Q: What is the target, and where does the binder sit?

A: It is a putative lipoprotein from Enterobacterales. The site is a largely helical stretch with leucines and arginines, followed by a short loop and a strand.

Q: Here is the target sequence: MPPHTKHSLLVPPDIIDRKKKITLEPQFLGDKHIIPNERTINNLVIVEIKPEFQSEFRNIVLPEMVESLKVEKGVLAMYAGTDSETPKRWYFYEIYASEEDYQLHRQTLHFLDYLRQTAHMSTSKDAIPVKPVFLRNKGGIKQDPHR

The starting design is a 63-residue minibinder: MSSEAKFLLEQIEEVSEMFKKNSEGKSKDKEKRIEQIEQYIAVLNDLIRELRKAMREEEEREQ

Co-folded model of the target and the binder:
Amino acid sequence: MPPHTKHSLLVPPDIIDRKKKITLEPQFLGDKHIIPNERTINNLVIVEIKPEFQSEFRNIVLPEMVESLKVEKGVLAMYAGTDSETPKRWYFYEIYASEEDYQLHRQTLHFLDYLRQTAHMSTSKDAIPVKPVFLRNKGGIKQDPHR
Amino acid sequence: MSSEAKFLLEQIEEVSEMFKKNSEGKSKDKEKRIEQIEQYIAVLNDLIRELRKAMREEEEREQ
Repeated sequence: MPPHTKHSLLVPPDIIDRKKKITLEPQFLGDKHIIPNERTINNLVIVEIKPEFQSEFRNIVLPEMVESLKVEKGVLAMYAGTDSETPKRWYFYEIYASEEDYQLHRQTLHFLDYLRQTAHMSTSKDAIPVKPVFLRNKGGIKQDPHR
Repeated sequence: MSSEAKFLLEQIEEVSEMFKKNSEGKSKDKEKRIEQIEQYIAVLNDLIRELRKAMREEEEREQ
């Protein structure tokens, strides 16, 4: 019994998404394989980075996050920020489609390369599993013309 | 042992566990698997180097 509401609340709008059967289902997180459920992994990761490595760490971790989002279908979201009062403290909020996808992420060459480059930069790391209560965003403009 | 050395040991253990889990996986691409192994070794070597540095600095402070 389908509801009248759209099932995908995380759908990025595509400029051509309604034409080609790009099938907003995959792009909207309307694909049931993308929709968060009890198997979805949410992590809050708190990393303390040595002051002398702040700029270098940023230049390494951000491209790694971009690559993860680009090539790993099981990486649903990644956000990063620093504490406003204590810039050495980094917050990462990560959403993976499943435990299996989380483990696959940790086996990628881009993740391992990140670990290799930053092994000496941190003083602590805490990965806190999160039960999400509310996950919505306004989405972004995505040009995904894959035919 | 310093808190830095303790943290580095914890990181070595975590990476070693990741390596073990990767070895238990079914290999489908032998060249990719070799590259992954090389990266695990490189990460561990870098961590060991940092551990030596941390322990040497700790010893110097105690002199």

What kind of evidence is there?

A: The structures, and whether each substitution strengthens or weakens binding, are computed predictions with no experimental confirmation. Each candidate is built on and compared with the reference, the best design so far.

Q: The binder's L47, in helix 2, rests against the target's A119. What does L47Y do?

A: Predicted affinity increases, and this candidate becomes the reference. Y47 still touches A119, and its larger ring may cover that small side chain more fully.

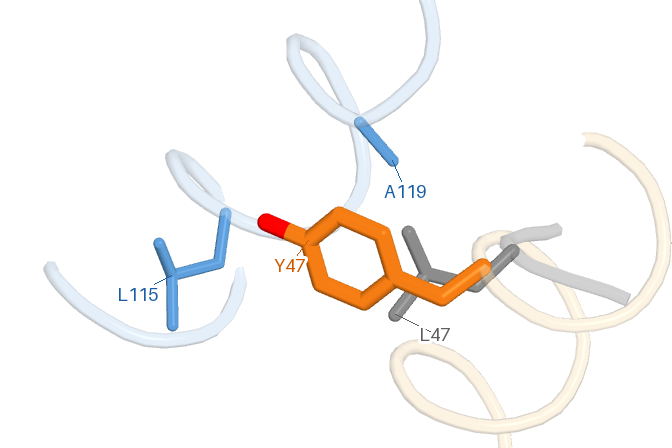
L47Y is shown near the target's L115 and A119, with the old side chain gray, the new one orange and target residues blue. The close-ups each come from a single predicted structure, whose polar contacts are dashed; the text counts only contacts that most of the models share.

Q: In helix 1, the binder's M18 lies against the target's R106 and F111. How does M18L fare?

A: It is disfavored by the calculation. L18 keeps R106 but loses F111, and the binder's N22 loses its hydrogen bond and packing with the target's Q107. Branched leucine probably lacks methionine's reach.

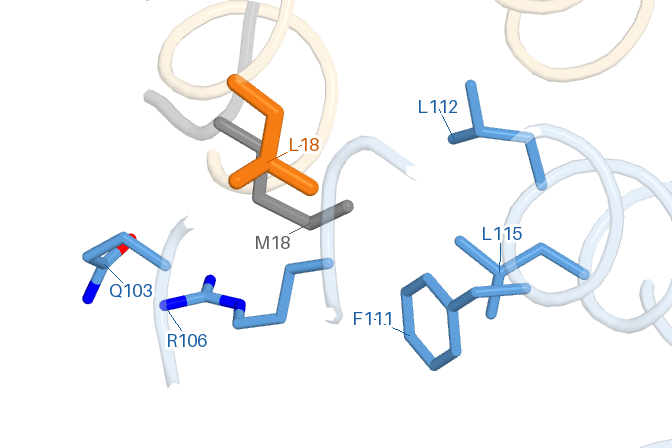
M18L is shown with target residues including R106 and F111.

Q: The binder's E14 forms salt bridges with the target's R106 and K125, while E50 touches the target's H120. What about E14K with E50K?

A: This candidate is far less likely to bind, by the model. No reliable arrangement of the complex emerges. Repulsion between K14 and the target's positive side chains is plausible, but the two charge reversals cannot be judged separately.

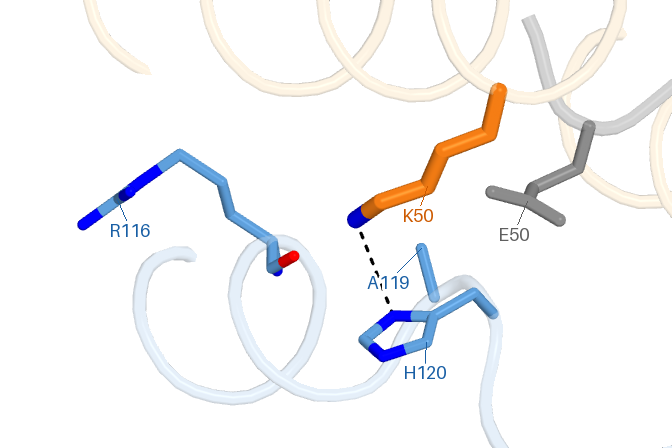
E50K is shown beside the target's R116, A119 and H120.

Q: The binder's F7, in helix 1, lies across the target's S122, T123, S124 and K125. What happens with F7L?

A: Predicted affinity decreases. L7 touches the first three but misses K125, and the binder's E14 loses its salt bridge to that lysine, although the binder's D46 gains one with the target's R116. A flat ring probably covers the strand better.

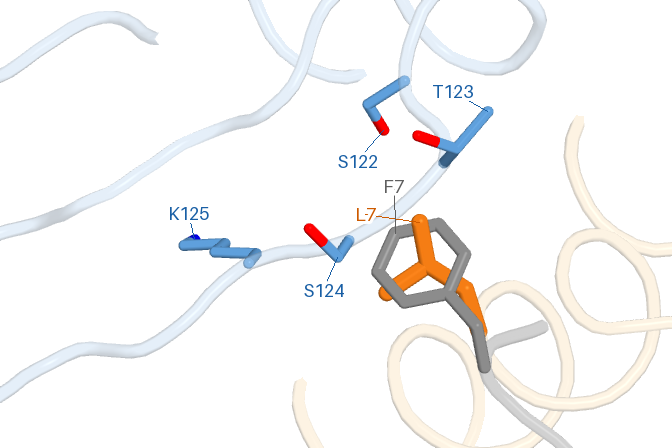
F7L is shown against target residues S122 through K125.

Q: What if M18Y replaces the binder's methionine next to the target's R106 and F111?

A: That is expected to hurt. Y18 keeps both contacts, hydrogen bonds to R106 and reaches the target's L115, so the contacts do not explain the result. Methionine's flexibility may suit this spot better than either leucine or tyrosine.

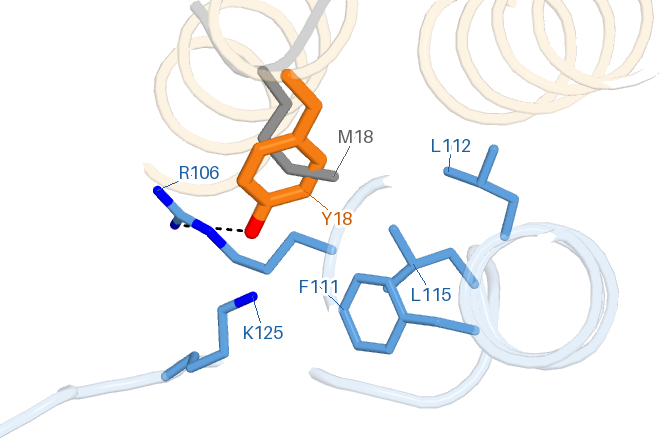
M18Y is shown with target residues including R106, F111 and L115.

Q: The binder's Q36, in helix 2, hydrogen bonds to the backbone of the target's Q107, and F7 covers the strand. How do F7R and Q36F do together?

A: The calculation strongly disfavors them and cannot place the binder with confidence. Arginine brings positive charge near the target's K125, and phenylalanine cannot make glutamine's hydrogen bond. Either or both could be responsible.

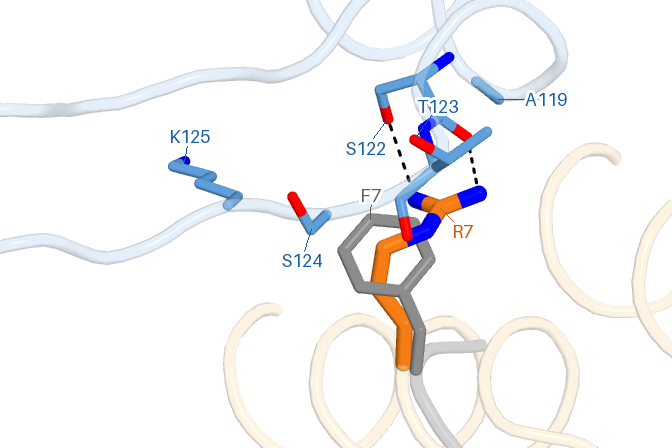
F7R is shown near the target's A119 and S122 through K125.

Q: And F7D, which puts an acid where the binder's ring meets the strand?

A: The candidate is less likely to bind, by the model. D7 touches the target's S124 and hydrogen bonds to the K125 backbone. The binder's Q11 and Y47 also gain contacts with K125, but E14 loses its bridge there. The additions apparently cannot replace the ring's broad packing.

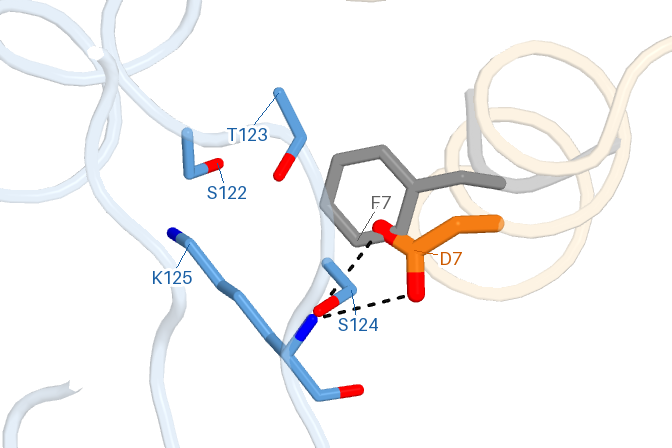
F7D is shown alongside target residues S122 through K125.

Q: The binder's V15 only grazes the target's L115. What comes of V15I together with F7I at the strand?

A: Predicted affinity decreases sharply. I7 touches only the target's S124, and I15 still hardly reaches L115. The binder's E14 loses its bridge to K125 and its N22 the hydrogen bond to Q107, while its E50 gains contact with A119. Reduced strand coverage is a likely contributor, though neither substitution is isolated.

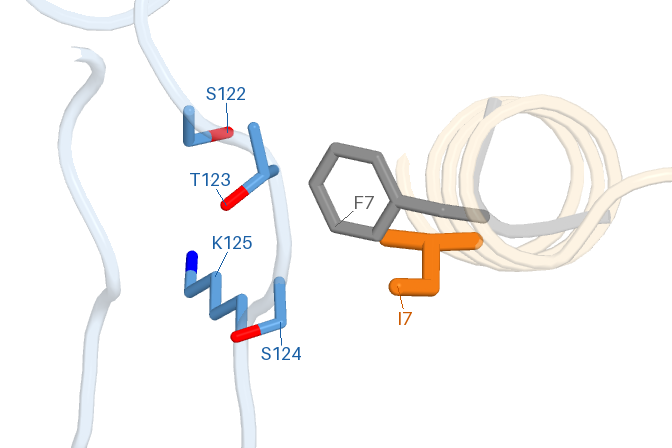
F7I is shown facing target residues S122 through K125.

Q: In helix 2, the binder's D46 makes only marginal contact with the target's R116 and A119. What does D46A do?

A: It is strongly favored by the calculation and joins Y47 in the reference. A46 has equally little contact, but the binder's V43 now also meets the target's L112. Alanine may stabilize the helix and spare the cost of stripping water from an acid at the interface.

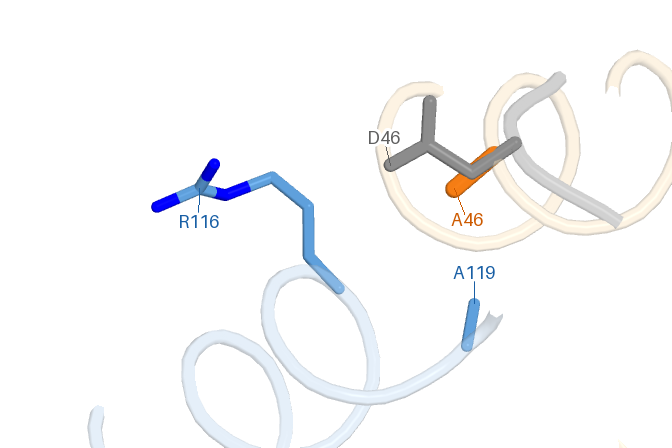
D46A is shown with the target's R116 and A119.

Q: The binder's E35 leans on the target's L109. What about E35V?

A: Predicted affinity is essentially unchanged, so the reference keeps E35. Valine touches the same leucine, suggesting that this contact gains little from a more hydrophobic partner.

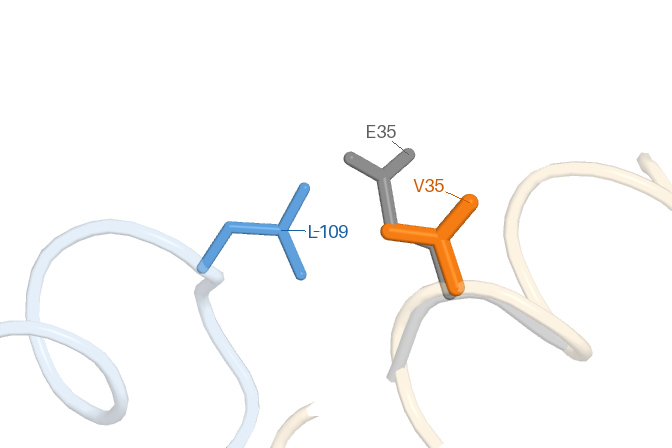
E35V is shown next to the target's L109.

Q: The binder's N22 touches and hydrogen bonds to the target's Q107. What if N22L is paired with F7Q at the strand?

A: The pair is expected to hurt considerably. Q7 touches the target's S124 and hydrogen bonds to the K125 backbone, L22 scarcely reaches Q107, and the binder's E14 loses its bridge to K125. Helix 1 probably loosens at two points, with each substitution's share unknown.

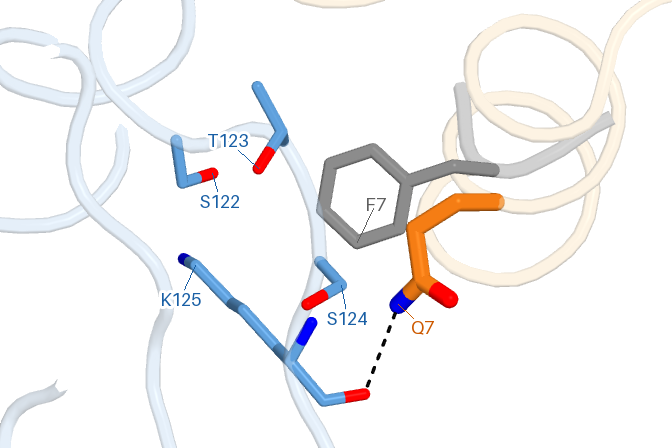
F7Q is shown with target residues S122 through K125.

Q: How does E50D fare, shortening the binder's acid that touches the target's H120?

A: It is disfavored by the calculation. D50 still touches H120, so the contacts offer no explanation. Aspartate's weaker tendency to form helices is one possibility.

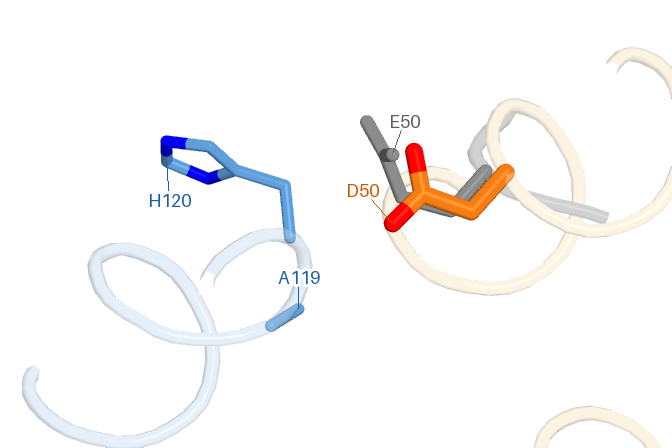
E50D is shown near the target's A119 and H120.

Q: With the binder's F7 on the strand and Y47 on the target's A119, what do F7Q and Y47L do?

A: The candidate is much less likely to bind, by the model. Q7 again meets the target's S124 and K125 backbone, and L47 keeps A119. The binder's E14 loses its bridge to K125, and its V43 loses L112. Both substitutions may contribute, since one removes the ring from the strand and the other reverses an earlier gain.

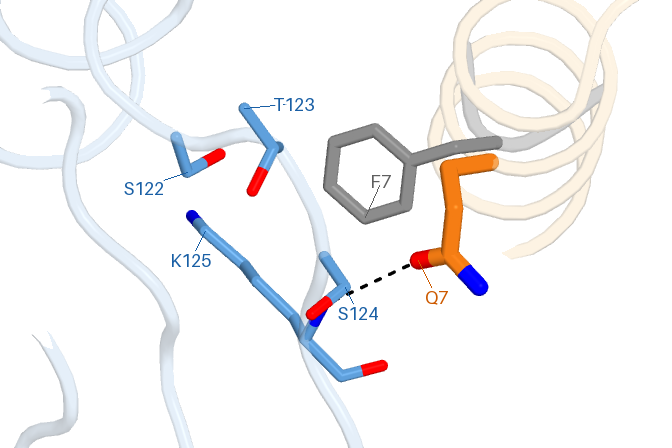
F7Q is shown beside the target's S122, T123, S124 and K125.

Q: The binder's S23 has no lasting target contact, while its Q39 touches the target's L109 and L112. What about S23A with Q39A?

A: Predicted affinity increases, and both enter the reference. A23 makes no steady contact, A39 keeps only L112, and the binder's M18 loses the target's F111, so added contacts are not the explanation. Alanine may steady the helices or suit the neighboring leucine, but neither substitution can take sole credit.

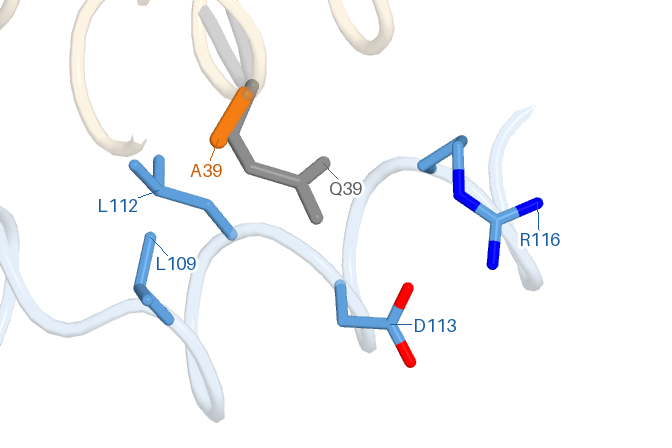
Q39A is shown with the target's L109, L112, D113 and R116.

Q: The binder's Y40 hydrogen bonds to the backbone of the target's R106 and rests on L112. What does Y40M do?

A: The calculation rates it about the same, and Y40 stays. M40 lacks that hydrogen bond but touches the target's Q107 and L112. Nearby contacts shift, including a new hydrogen bond from the binder's Q11 to the target's K125, so gains and losses may cancel.

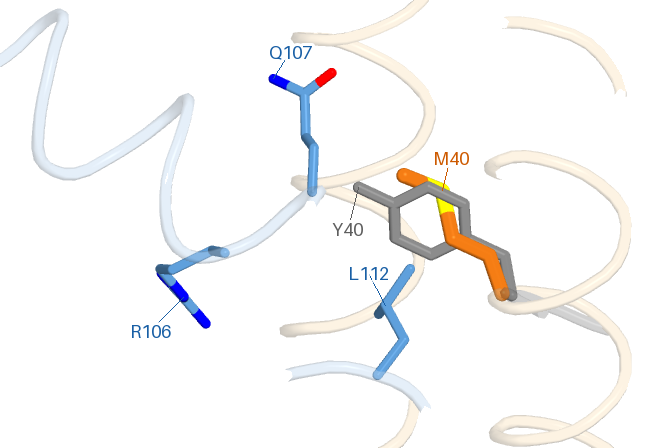
Y40M is shown among the target's R106, Q107 and L112.

Q: The binder's K30, in helix 2, has no consistent contact with the target. What about K30E?

A: It is expected neither to help nor to hurt, and K30 is kept. E30 also finds no partner, which probably explains why the charge reversal is tolerated.

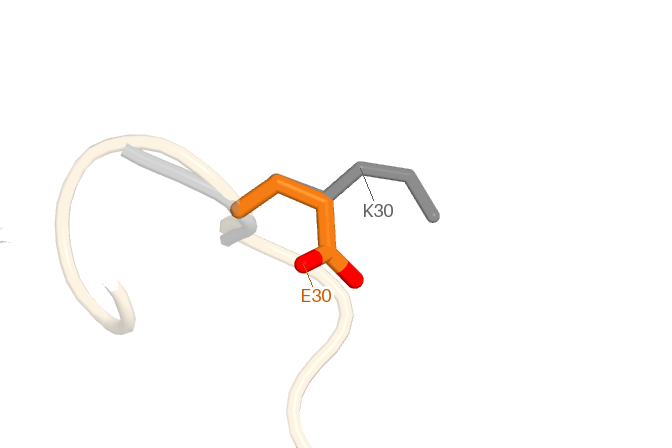
K30E is shown with no target residue close enough to draw.

Q: The binder's M18 touches the target's R106, and V43 sits against the target's L112, L115 and R116. How do M18E and V43W fare?

A: Predicted affinity decreases greatly. E18 forms a salt bridge with R106, but W43 loses L112. The binder's Y40 also loses its hydrogen bond to R106, and its A42 leaves R116. Bulky tryptophan may push helix 2 away, though the loss of methionine could matter too.

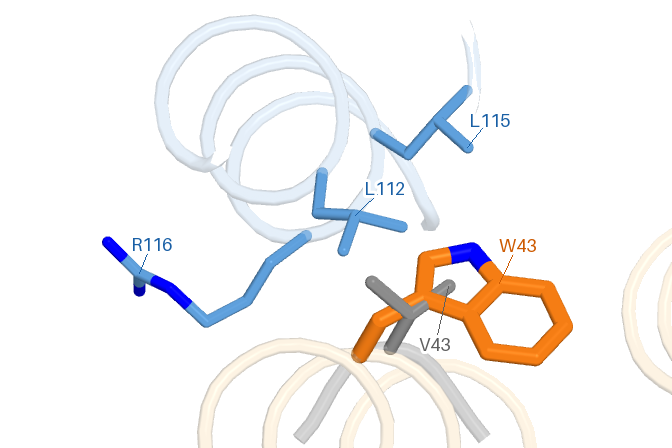
V43W is shown against the target's L112, L115 and R116.

Q: Which design comes out best overall?

A: The one carrying S23A, Q39A, D46A and L47Y. By the model, it is far more likely to bind than the starting design, and its interface is predicted with confidence.

Its sequence is: MSSEAKFLLEQIEEVSEMFKKNAEGKSKDKEKRIEQIEAYIAVLNAYIRELRKAMREEEEREQ

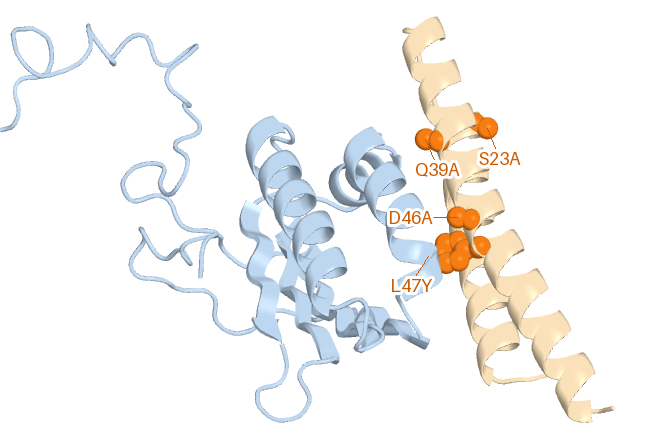
The final complex is shown with the target pale blue, the binder pale orange and side chains that differ from the start as orange spheres.

Q: What does this target want from a binder?

A: On helix 1, the predictions favor an aromatic F7 across the target's strand and a flexible M18 beside the target's R106. They also support an acidic E14 paired with that arginine, and polar N22 and Q36 bonding to the target's Q107, though these three change only in double substitutions.

On helix 2, they favor a compact V43 against the target's L112, L115 and R116, with alanine at binder position 39, both judged from double substitutions. They also prefer alanine at 46, tyrosine at 47 over the target's A119, and glutamate at 50 by the target's H120. Binder positions 30, 35 and 40 tolerate the substitutions tried.

The predictions argue against removing the ring at binder position 7, placing aspartate at 46 or 50, and combinations that put lysines at 14 and 50 or tryptophan at 43. An added hydrogen bond or salt bridge is not enough on its own to raise predicted affinity.